# Shaping a Helical Minibinder Against a B30.2/SPRY Domain

A tryptophan on a helical segment stood out among the strands and loops of the binding site on this target, a B30.2/SPRY domain-containing protein from Characiphysae. Other aromatic residues and several basic side chains shared the surface.

Target sequence: MSRLWTVGRNWTPVTLDPNTAHPKLHLSDDLTAVEKRDQISSVPDNPERFDKSWCVLGSEGFNSGTHCWDVQVGDSDYWILGLIPESVTRKGYSFWNLVWSLGYSKSRDKYWIRCPGQSVLFLTPKEKLQRVRVQLDWDRGKLTFTDLLTNTHLHTITHTFTERLLPLFWIKSDYPLRILPC

Starting minibinder, 64 residues: MKNKLTEEEKQKILKEFFKEFAKRVYIKYYEEYKKNGGKITKKQLANIIEEVFIELIQEYGDDF

A model of the two together, with the target as the first chain:
Amino acid sequence: MSRLWTVGRNWTPVTLDPNTAHPKLHLSDDLTAVEKRDQISSVPDNPERFDKSWCVLGSEGFNSGTHCWDVQVGDSDYWILGLIPESVTRKGYSFWNLVWSLGYSKSRDKYWIRCPGQSVLFLTPKEKLQRVRVQLDWDRGKLTFTDLLTNTHLHTITHTFTERLLPLFWIKSDYPLRILPC
Amino acid sequence: MKNKLTEEEKQKILKEFFKEFAKRVYIKYYEEYKKNGGKITKKQLANIIEEVFIELIQEYGDDF
């Protein structure tokens, strides 16, 4: 009565994987928040860790079903929320060509959607985003971004996914991104 | 200490930024030009410029 009704819904909250975090990123103890600091952490240069881009990944990847995570972006000046294939290199910057994402830059005053092989799509939300819902329907190939402050649809990316996808978080500022509780 | 940049290092990074910016704008412009039968609108050029700027901000970060 139980968990079978909810198969295909994400009951497990997304948490951040510290082994993937760029050395300048600092994660909260409960692995739900991330900020960038000037101090470089003493961490190894393991293969799964970003070495150039200020990224961190979710701890669980998806290759079926529907999943959702809500992110408080608040007053962060620069952030990107997206999905990256598990197989893609995390070294350098070339992986950005293989990421599906929603981004924001305060200095450019722009919101954008970036998809592999496509030109950037600029968005004009009604109001500055504070909370963003990211919804993945892996089976139907839908990645949807929603503005939770106004409860309005931002954009849906359509793509036939063939690989396991990991939530991706990029942050430039010391104002944290926080994954909200379900 | 290791992560602080001198003014000379900042200027070198800025020069490399603009070299890479010009290169990427040219490549994207030429690909769009080919796709559109030898024409580029002002809006298409503006989008290319902003796209390249977004890419390079992600790569060069706070160094500017």

That tryptophan, Trp96, faced the binder's second helix. Each mutant was built on the best design so far, called the template, and compared with it. All structures and binding outcomes came from prediction, and none was measured.

## Along the second helix

The first mutant carried I27K/E51Q/V52A. Binder Glu51 had rested against target Ser119 and Val120, while Ile27 and Ala52's predecessor, Val52, had no lasting target contacts. The mutant was predicted to bind more strongly and became the template. The binder shifted, and Gln51 hydrogen-bonded to the target's Val120 backbone and reached Phe122. Binder Lys28 and Glu55 gained hydrogen bonds to target Ser119 and Arg114, respectively. An amide can donate a hydrogen bond where a carboxylate cannot, which may have helped, although the mutations were not separated.

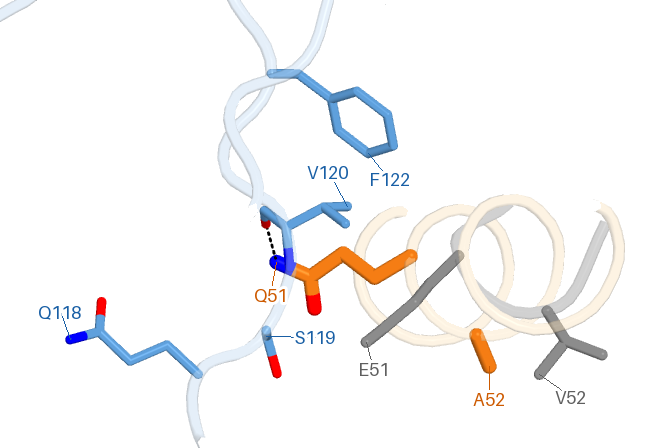
E51Q and V52A near target Gln118, Ser119, Val120 and Phe122, with old side chains gray, new ones orange and target residues blue. These views use one predicted model apiece and draw its polar contacts as dashes; the discussion ignores those that don't recur across predictions.

In F53Y/D63F, the binder's original Phe53 had lain against target Arg108, and Asp63 had no regular partner. Modelled binding was tighter, and both mutations were kept. Tyr53 stayed on Arg108, Phe63 made no stable contact in this model, and binder Asp62 gained a hydrogen bond to target Tyr93. These small changes did not reveal which mutation mattered.

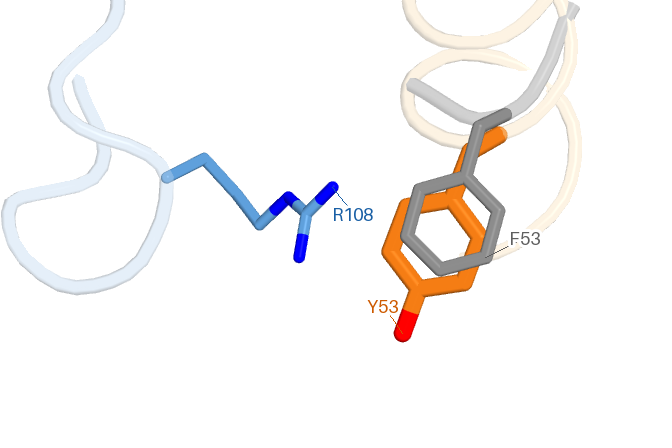
F53Y beside target Arg108.

Q58L/D62S replaced binder Gln58, which touched target Ile80 and Trp96 and hydrogen-bonded to Arg114, and Asp62, which met target Trp54 and Tyr93. Predicted engagement was severely impaired, so the template stood. The binder could not be placed reliably, leaving no contacts to interpret and either mutation a possible cause.

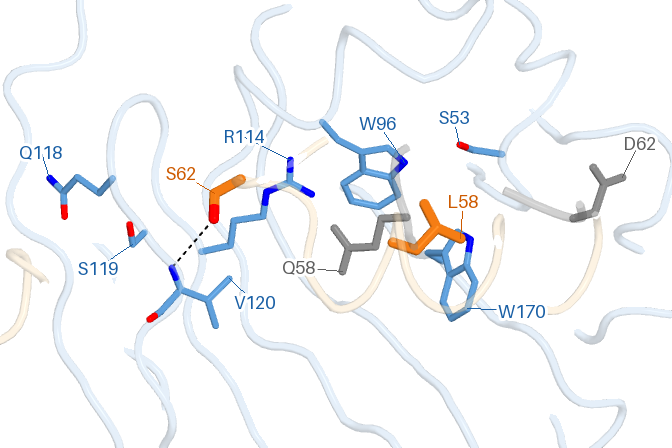
Q58L and D62S with target residues including Ser53, Trp96, Arg114 and Trp170.

Y30R/E59N changed binder Tyr30, which had no steady target partner, and Glu59, which formed a salt bridge with target Arg114. Computed affinity rose, and this mutant became the template. Asn59 lay against target Trp96 and hydrogen-bonded to Arg114, while Arg30 stayed free. Binder Arg24 also gained a hydrogen bond to target Asn97. The shorter, neutral amide may have fitted better beside the indole ring.

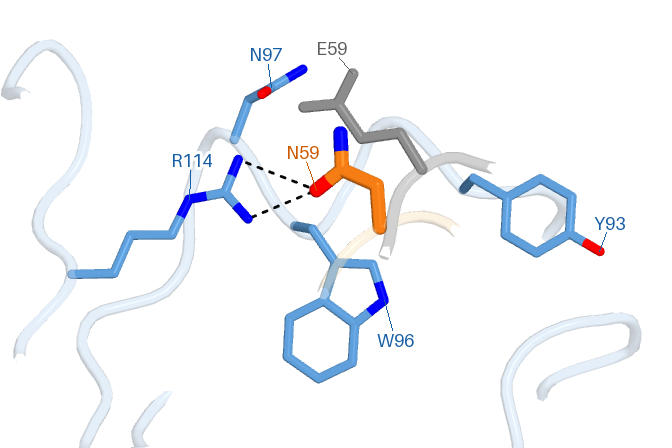
E59N among target Tyr93, Trp96, Asn97 and Arg114.

## The aromatic centre and its surroundings

K34I/Q58L altered the binder's noncontacting Lys34 together with Gln58, which now hydrogen-bonded to target Ser101 and Trp112 while touching Ile80 and Trp96. Predicted affinity was badly compromised, and the mutant was discarded. Leu58 contacted target Ile80, Trp96 and Trp170 without those hydrogen bonds, and Ile34 made no contact. The pocket's polar groups probably needed a partner that leucine could not supply.

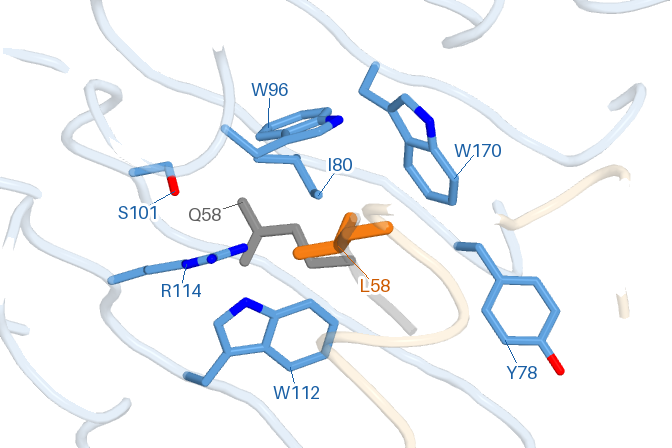
Q58L among target Ile80, Trp96, Ser101, Trp112 and Trp170.

I54V/Q58L/N59E changed the same glutamine, Asn59 beside target Trp96 and Arg114, and Ile54, which nestled among target Arg108, Lys110, Trp112, Val120 and Phe122. This binder was predicted to bind far more weakly and was set aside. In a shifted pose, Val54 retained only Trp112 and Phe122, Leu58 again lacked hydrogen bonds, and Glu59 moved to target Tyr93. Losses in packing and polar pairing may have compounded each other.

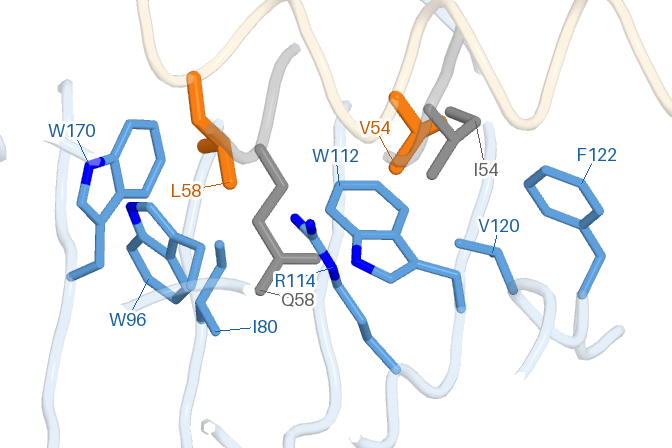
Q58L and I54V with target Ile80, Trp96, Trp112, Val120 and Phe122.

The single mutation Y60E removed a binder ring that had leaned on target Tyr93. The modelled complex was much looser, so tyrosine stayed. Glu60 formed a salt bridge with target Lys172, but the binder shifted and lost its first-helix hydrogen bonds to target Asn97 and Ser119. The new charge pair apparently could not replace the aromatic contact and the pose it supported.

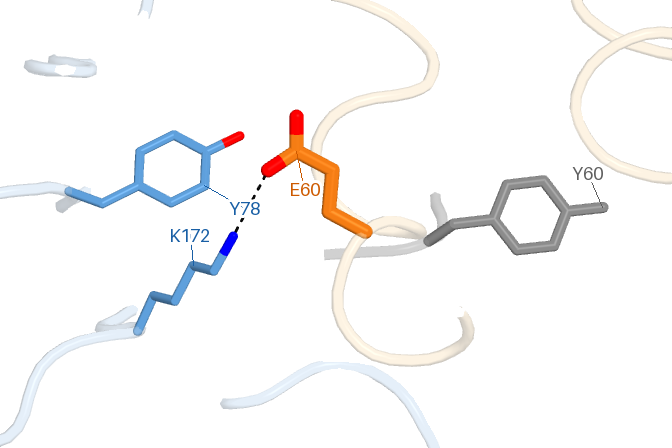
Y60E near target Tyr78 and Lys172, with the old binder laid onto the new pose.

E31K/I49L involved binder Glu31 and Ile49, neither in sustained contact with the target. Engagement was predicted to be greatly impaired, and neither mutation was kept. The new residues made no contacts either, yet binder Arg24 lost target Asn97, and binder Ile54 lost target Lys110. Altered packing between the helices was possible, but the contacts did not explain so large a decline.

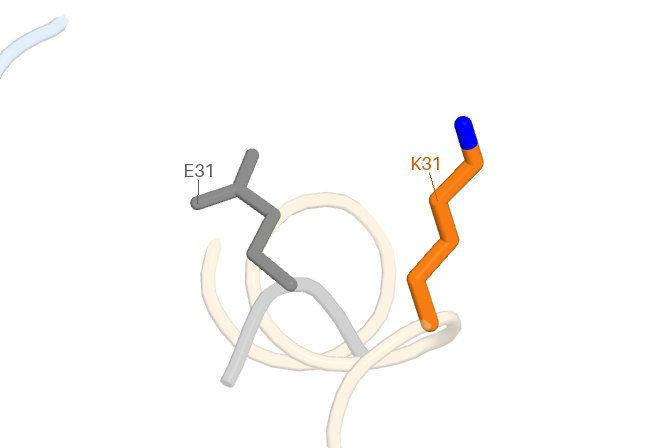
E31K, with the old binder laid onto the new pose and no target residue close enough to draw.

## The patch around target Arg108 and Phe122

R24Y/Y53E/I54W replaced binder Arg24, bonded to target Asn97 and close to the like-charged Arg114; Tyr53, resting on target Arg108; and Ile54, seated by target Trp112 and Phe122. Computed affinity fell steeply, and the template was retained. No dependable pose emerged. Tryptophan may have been too bulky at position 54, although the other mutations could also have contributed.

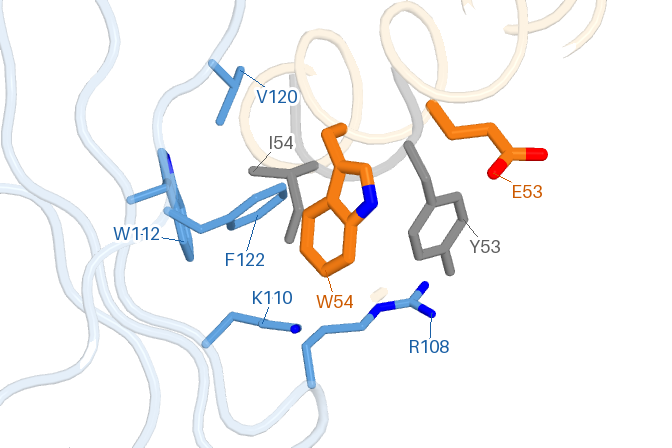
I54W and Y53E with target Arg108, Lys110, Trp112, Val120 and Phe122.

Q51D/Y53E/I54L altered the same Tyr53 and Ile54, along with binder Gln51 and its hydrogen bond to the target's Val120 backbone. Expected affinity was heavily compromised, and the mutant was dropped. The binder moved, with Asp51 and Glu53 forming salt bridges to target Arg114 and Arg108, respectively, while Leu54 missed target Lys110 and Val120. Matching the target's positive charge seemed a poor exchange for the earlier fit.

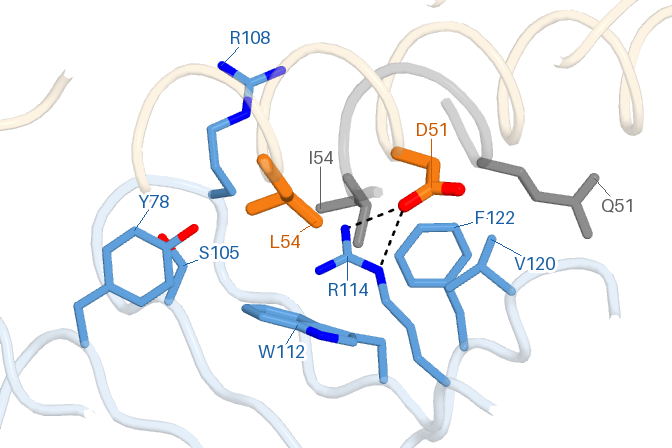
I54L and Q51D with target Arg108, Trp112, Arg114, Val120 and Phe122.

## The neighbours of target Trp96

E7K/Q58L paired a change at the binder's noncontacting Glu7 with replacement of Gln58, the partner of target Ser101 and Trp112. The mutant was predicted to bind more weakly and was not adopted. Lys7 stayed free, Leu58 packed without hydrogen bonding, and binder Ile54 lost target Lys110 and Val120. The glutamine may therefore have helped seat the neighbouring helical turn.

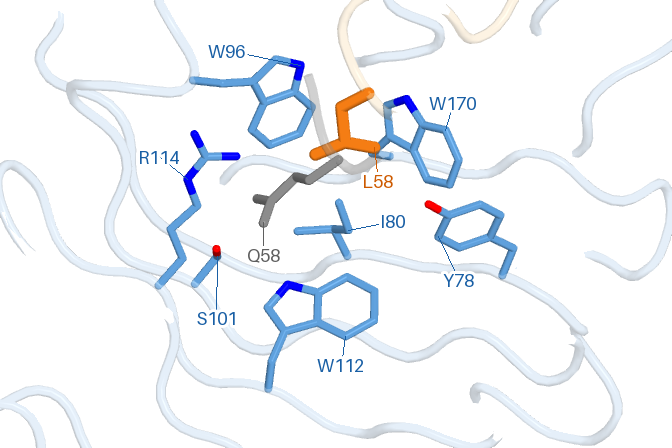
Q58L with target Tyr78, Ile80, Trp96, Ser101 and Trp112.

Q11K/Q58L removed that pocket glutamine along with binder Gln11, which had no target partner. Predicted binding was far looser, leaving the template unchanged. Lys11 made no contact, and Leu58 again met target Ile80, Trp96 and Trp170. The repeated declines implicated the missing amide, although the contacts did not explain their differing sizes.

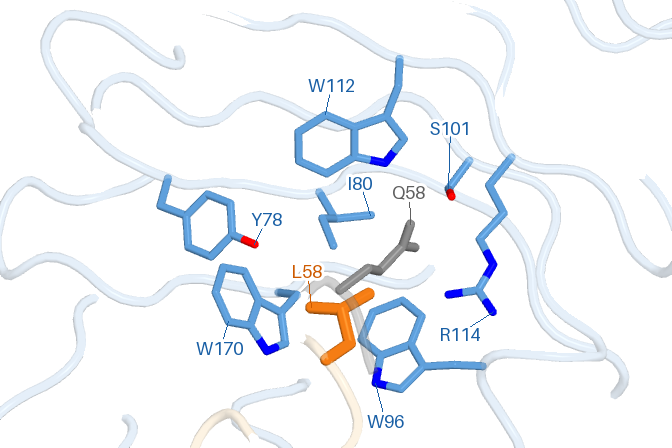
Q58L beside target Trp96, Ser101, Trp112, Arg114 and Trp170.

Q11K/N59E combined the same first-helix mutation with replacement of binder Asn59, which touched target Trp96 and hydrogen-bonded to Arg114. Modelled engagement was impaired, and the pair was rejected. Glu59 kept Trp96, reached target Tyr93 and formed a salt bridge with Arg114, but binder Arg24 and Ile54 lost contacts. The longer, charged side chain may have disturbed the surrounding fit.

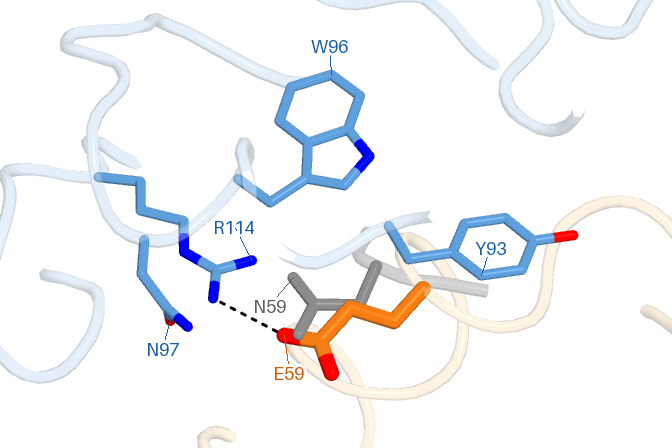
N59E among target Tyr93, Trp96, Asn97 and Arg114.

E31K/N59E again replaced the asparagine beside target Trp96, this time with a charge reversal at the binder's noncontacting Glu31. Predicted affinity fell, and the template held. Glu59 paired with target Arg114, while binder Arg24 and Ile57 lost hydrogen bonds to target Asn97 and Tyr78, respectively. Position 59 was never changed alone, but each comparison was consistent with a preference for asparagine over glutamate.

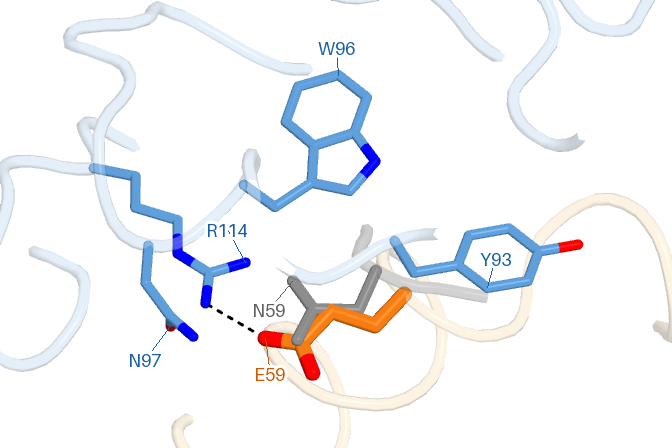
N59E with target Tyr93, Trp96, Asn97 and Arg114.

## From target Trp54 back across the site

D62S alone replaced the binder aspartate that touched target Trp54 and hydrogen-bonded to Tyr93. Predicted affinity improved, and the mutant became the template. Ser62 settled against target Ser53 and Trp54, hydrogen-bonding to the Trp54 backbone and to Trp170, while binder Asn59 gained a bond to target Asn97. A small, neutral hydroxyl probably suited this aromatic corner. In hindsight, Q58L was the likelier cause of the Q58L/D62S result, though the templates differed.

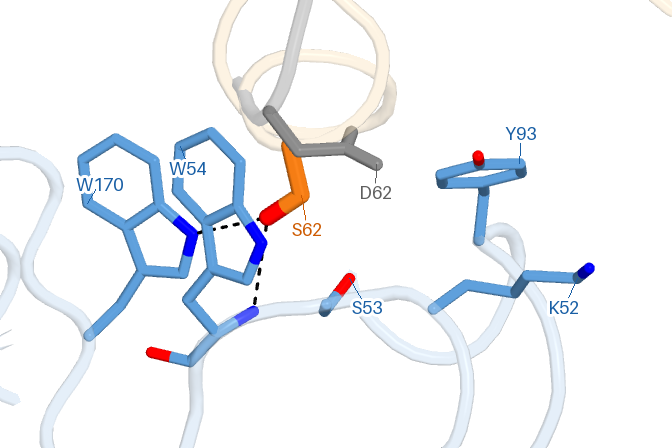
D62S among target Lys52, Ser53, Trp54, Tyr93 and Trp170.

N47L/Q51I/G61Y changed binder Asn47, which grazed target Phe122; Gln51, bonded to the target's Val120 backbone; and Gly61, which brushed target Trp54, Trp170 and Lys172. The mutant was predicted to bind much more weakly and was discarded. Leu47 and Ile51 both met Phe122, and Tyr61 lay against target Trp54, Tyr78, Trp170 and Lys172. However, the hydrogen bond from position 51 vanished, as did those to target Asn97. The added packing apparently did not repay these losses.

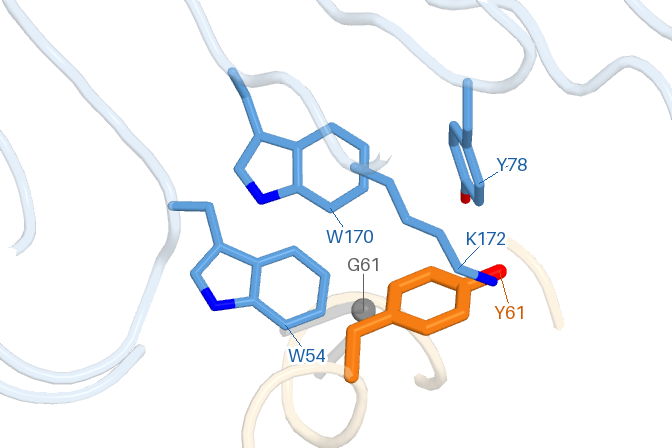
G61Y among target Trp54, Tyr78, Trp170 and Lys172.

Y53Q/I54K/I57Y replaced binder residues that all leaned on target Arg108, with Ile54 also reaching the Trp112 and Phe122 patch. Expected binding was far looser, and the template remained. The binder found no reliable placement. A lysine in a hydrophobic seat flanked by target Arg108 and Lys110 was a plausible cause, but it was not tested separately.

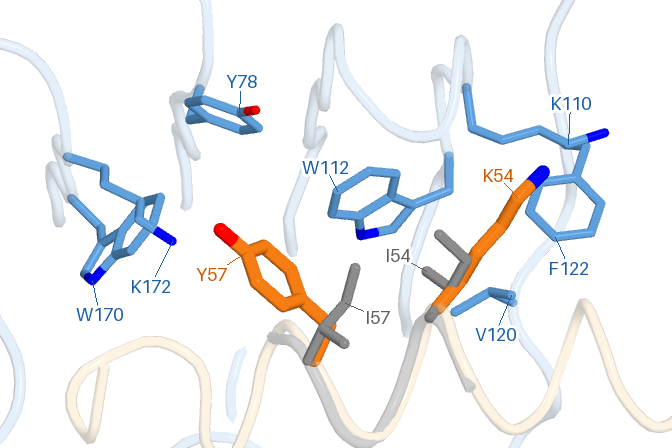
I54K and I57Y near target Tyr78, Lys110, Trp112 and Phe122, with the mutant laid onto the earlier design's pose.

## The interface as a whole

The best design carried I27K/Y30R/E51Q/V52A/F53Y/E59N/D62S/D63F. Its interface was modelled with confidence, and it was predicted to bind far more strongly than the starting design.

Final sequence: MKNKLTEEEKQKILKEFFKEFAKRVYKKYREEYKKNGGKITKKQLANIIEQAYIELIQNYGSFF

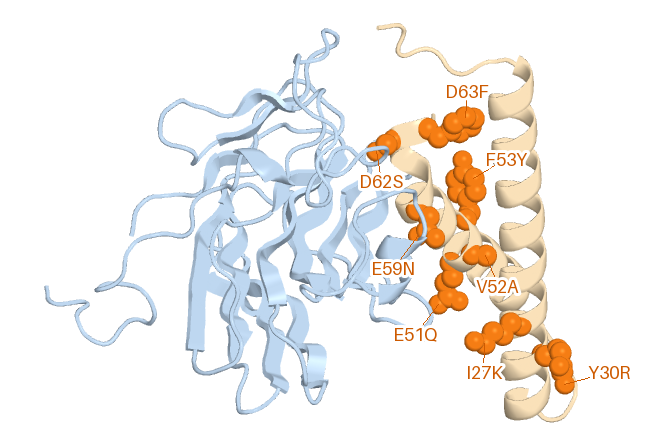
The final complex, with the target pale blue, the binder pale orange and side chains that differ from the start as orange spheres.

The predictions favored a second helix that combined close packing with neutral hydrogen-bonding side chains. At its centre, binder Ile54 supplied a medium-sized, branched hydrophobe for target Trp112 and Phe122, and Gln58 supplied an amide for target Ser101 and Trp112. Around them, the preferred binder residues were glutamine at 51 for the target's Val120 backbone, asparagine at 59 for target Trp96, Asn97 and Arg114, and serine at 62 for target Trp54 and Trp170. The binder's Tyr60 and Phe63 rings covered target Tyr93, while its Glu50, Tyr53 and Ile57 met target Arg108. From the first helix, Arg24 and Lys28 reached target Asn97 and Ser119.

The predictions disfavored binders with leucine at 58, glutamate at 59 or 60, or any tested replacement of Ile54, although only the effects at 60 and 62 were isolated. Extra salt bridges and larger hydrophobic side chains were best avoided wherever they came at the cost of the existing hydrogen bonds and packing.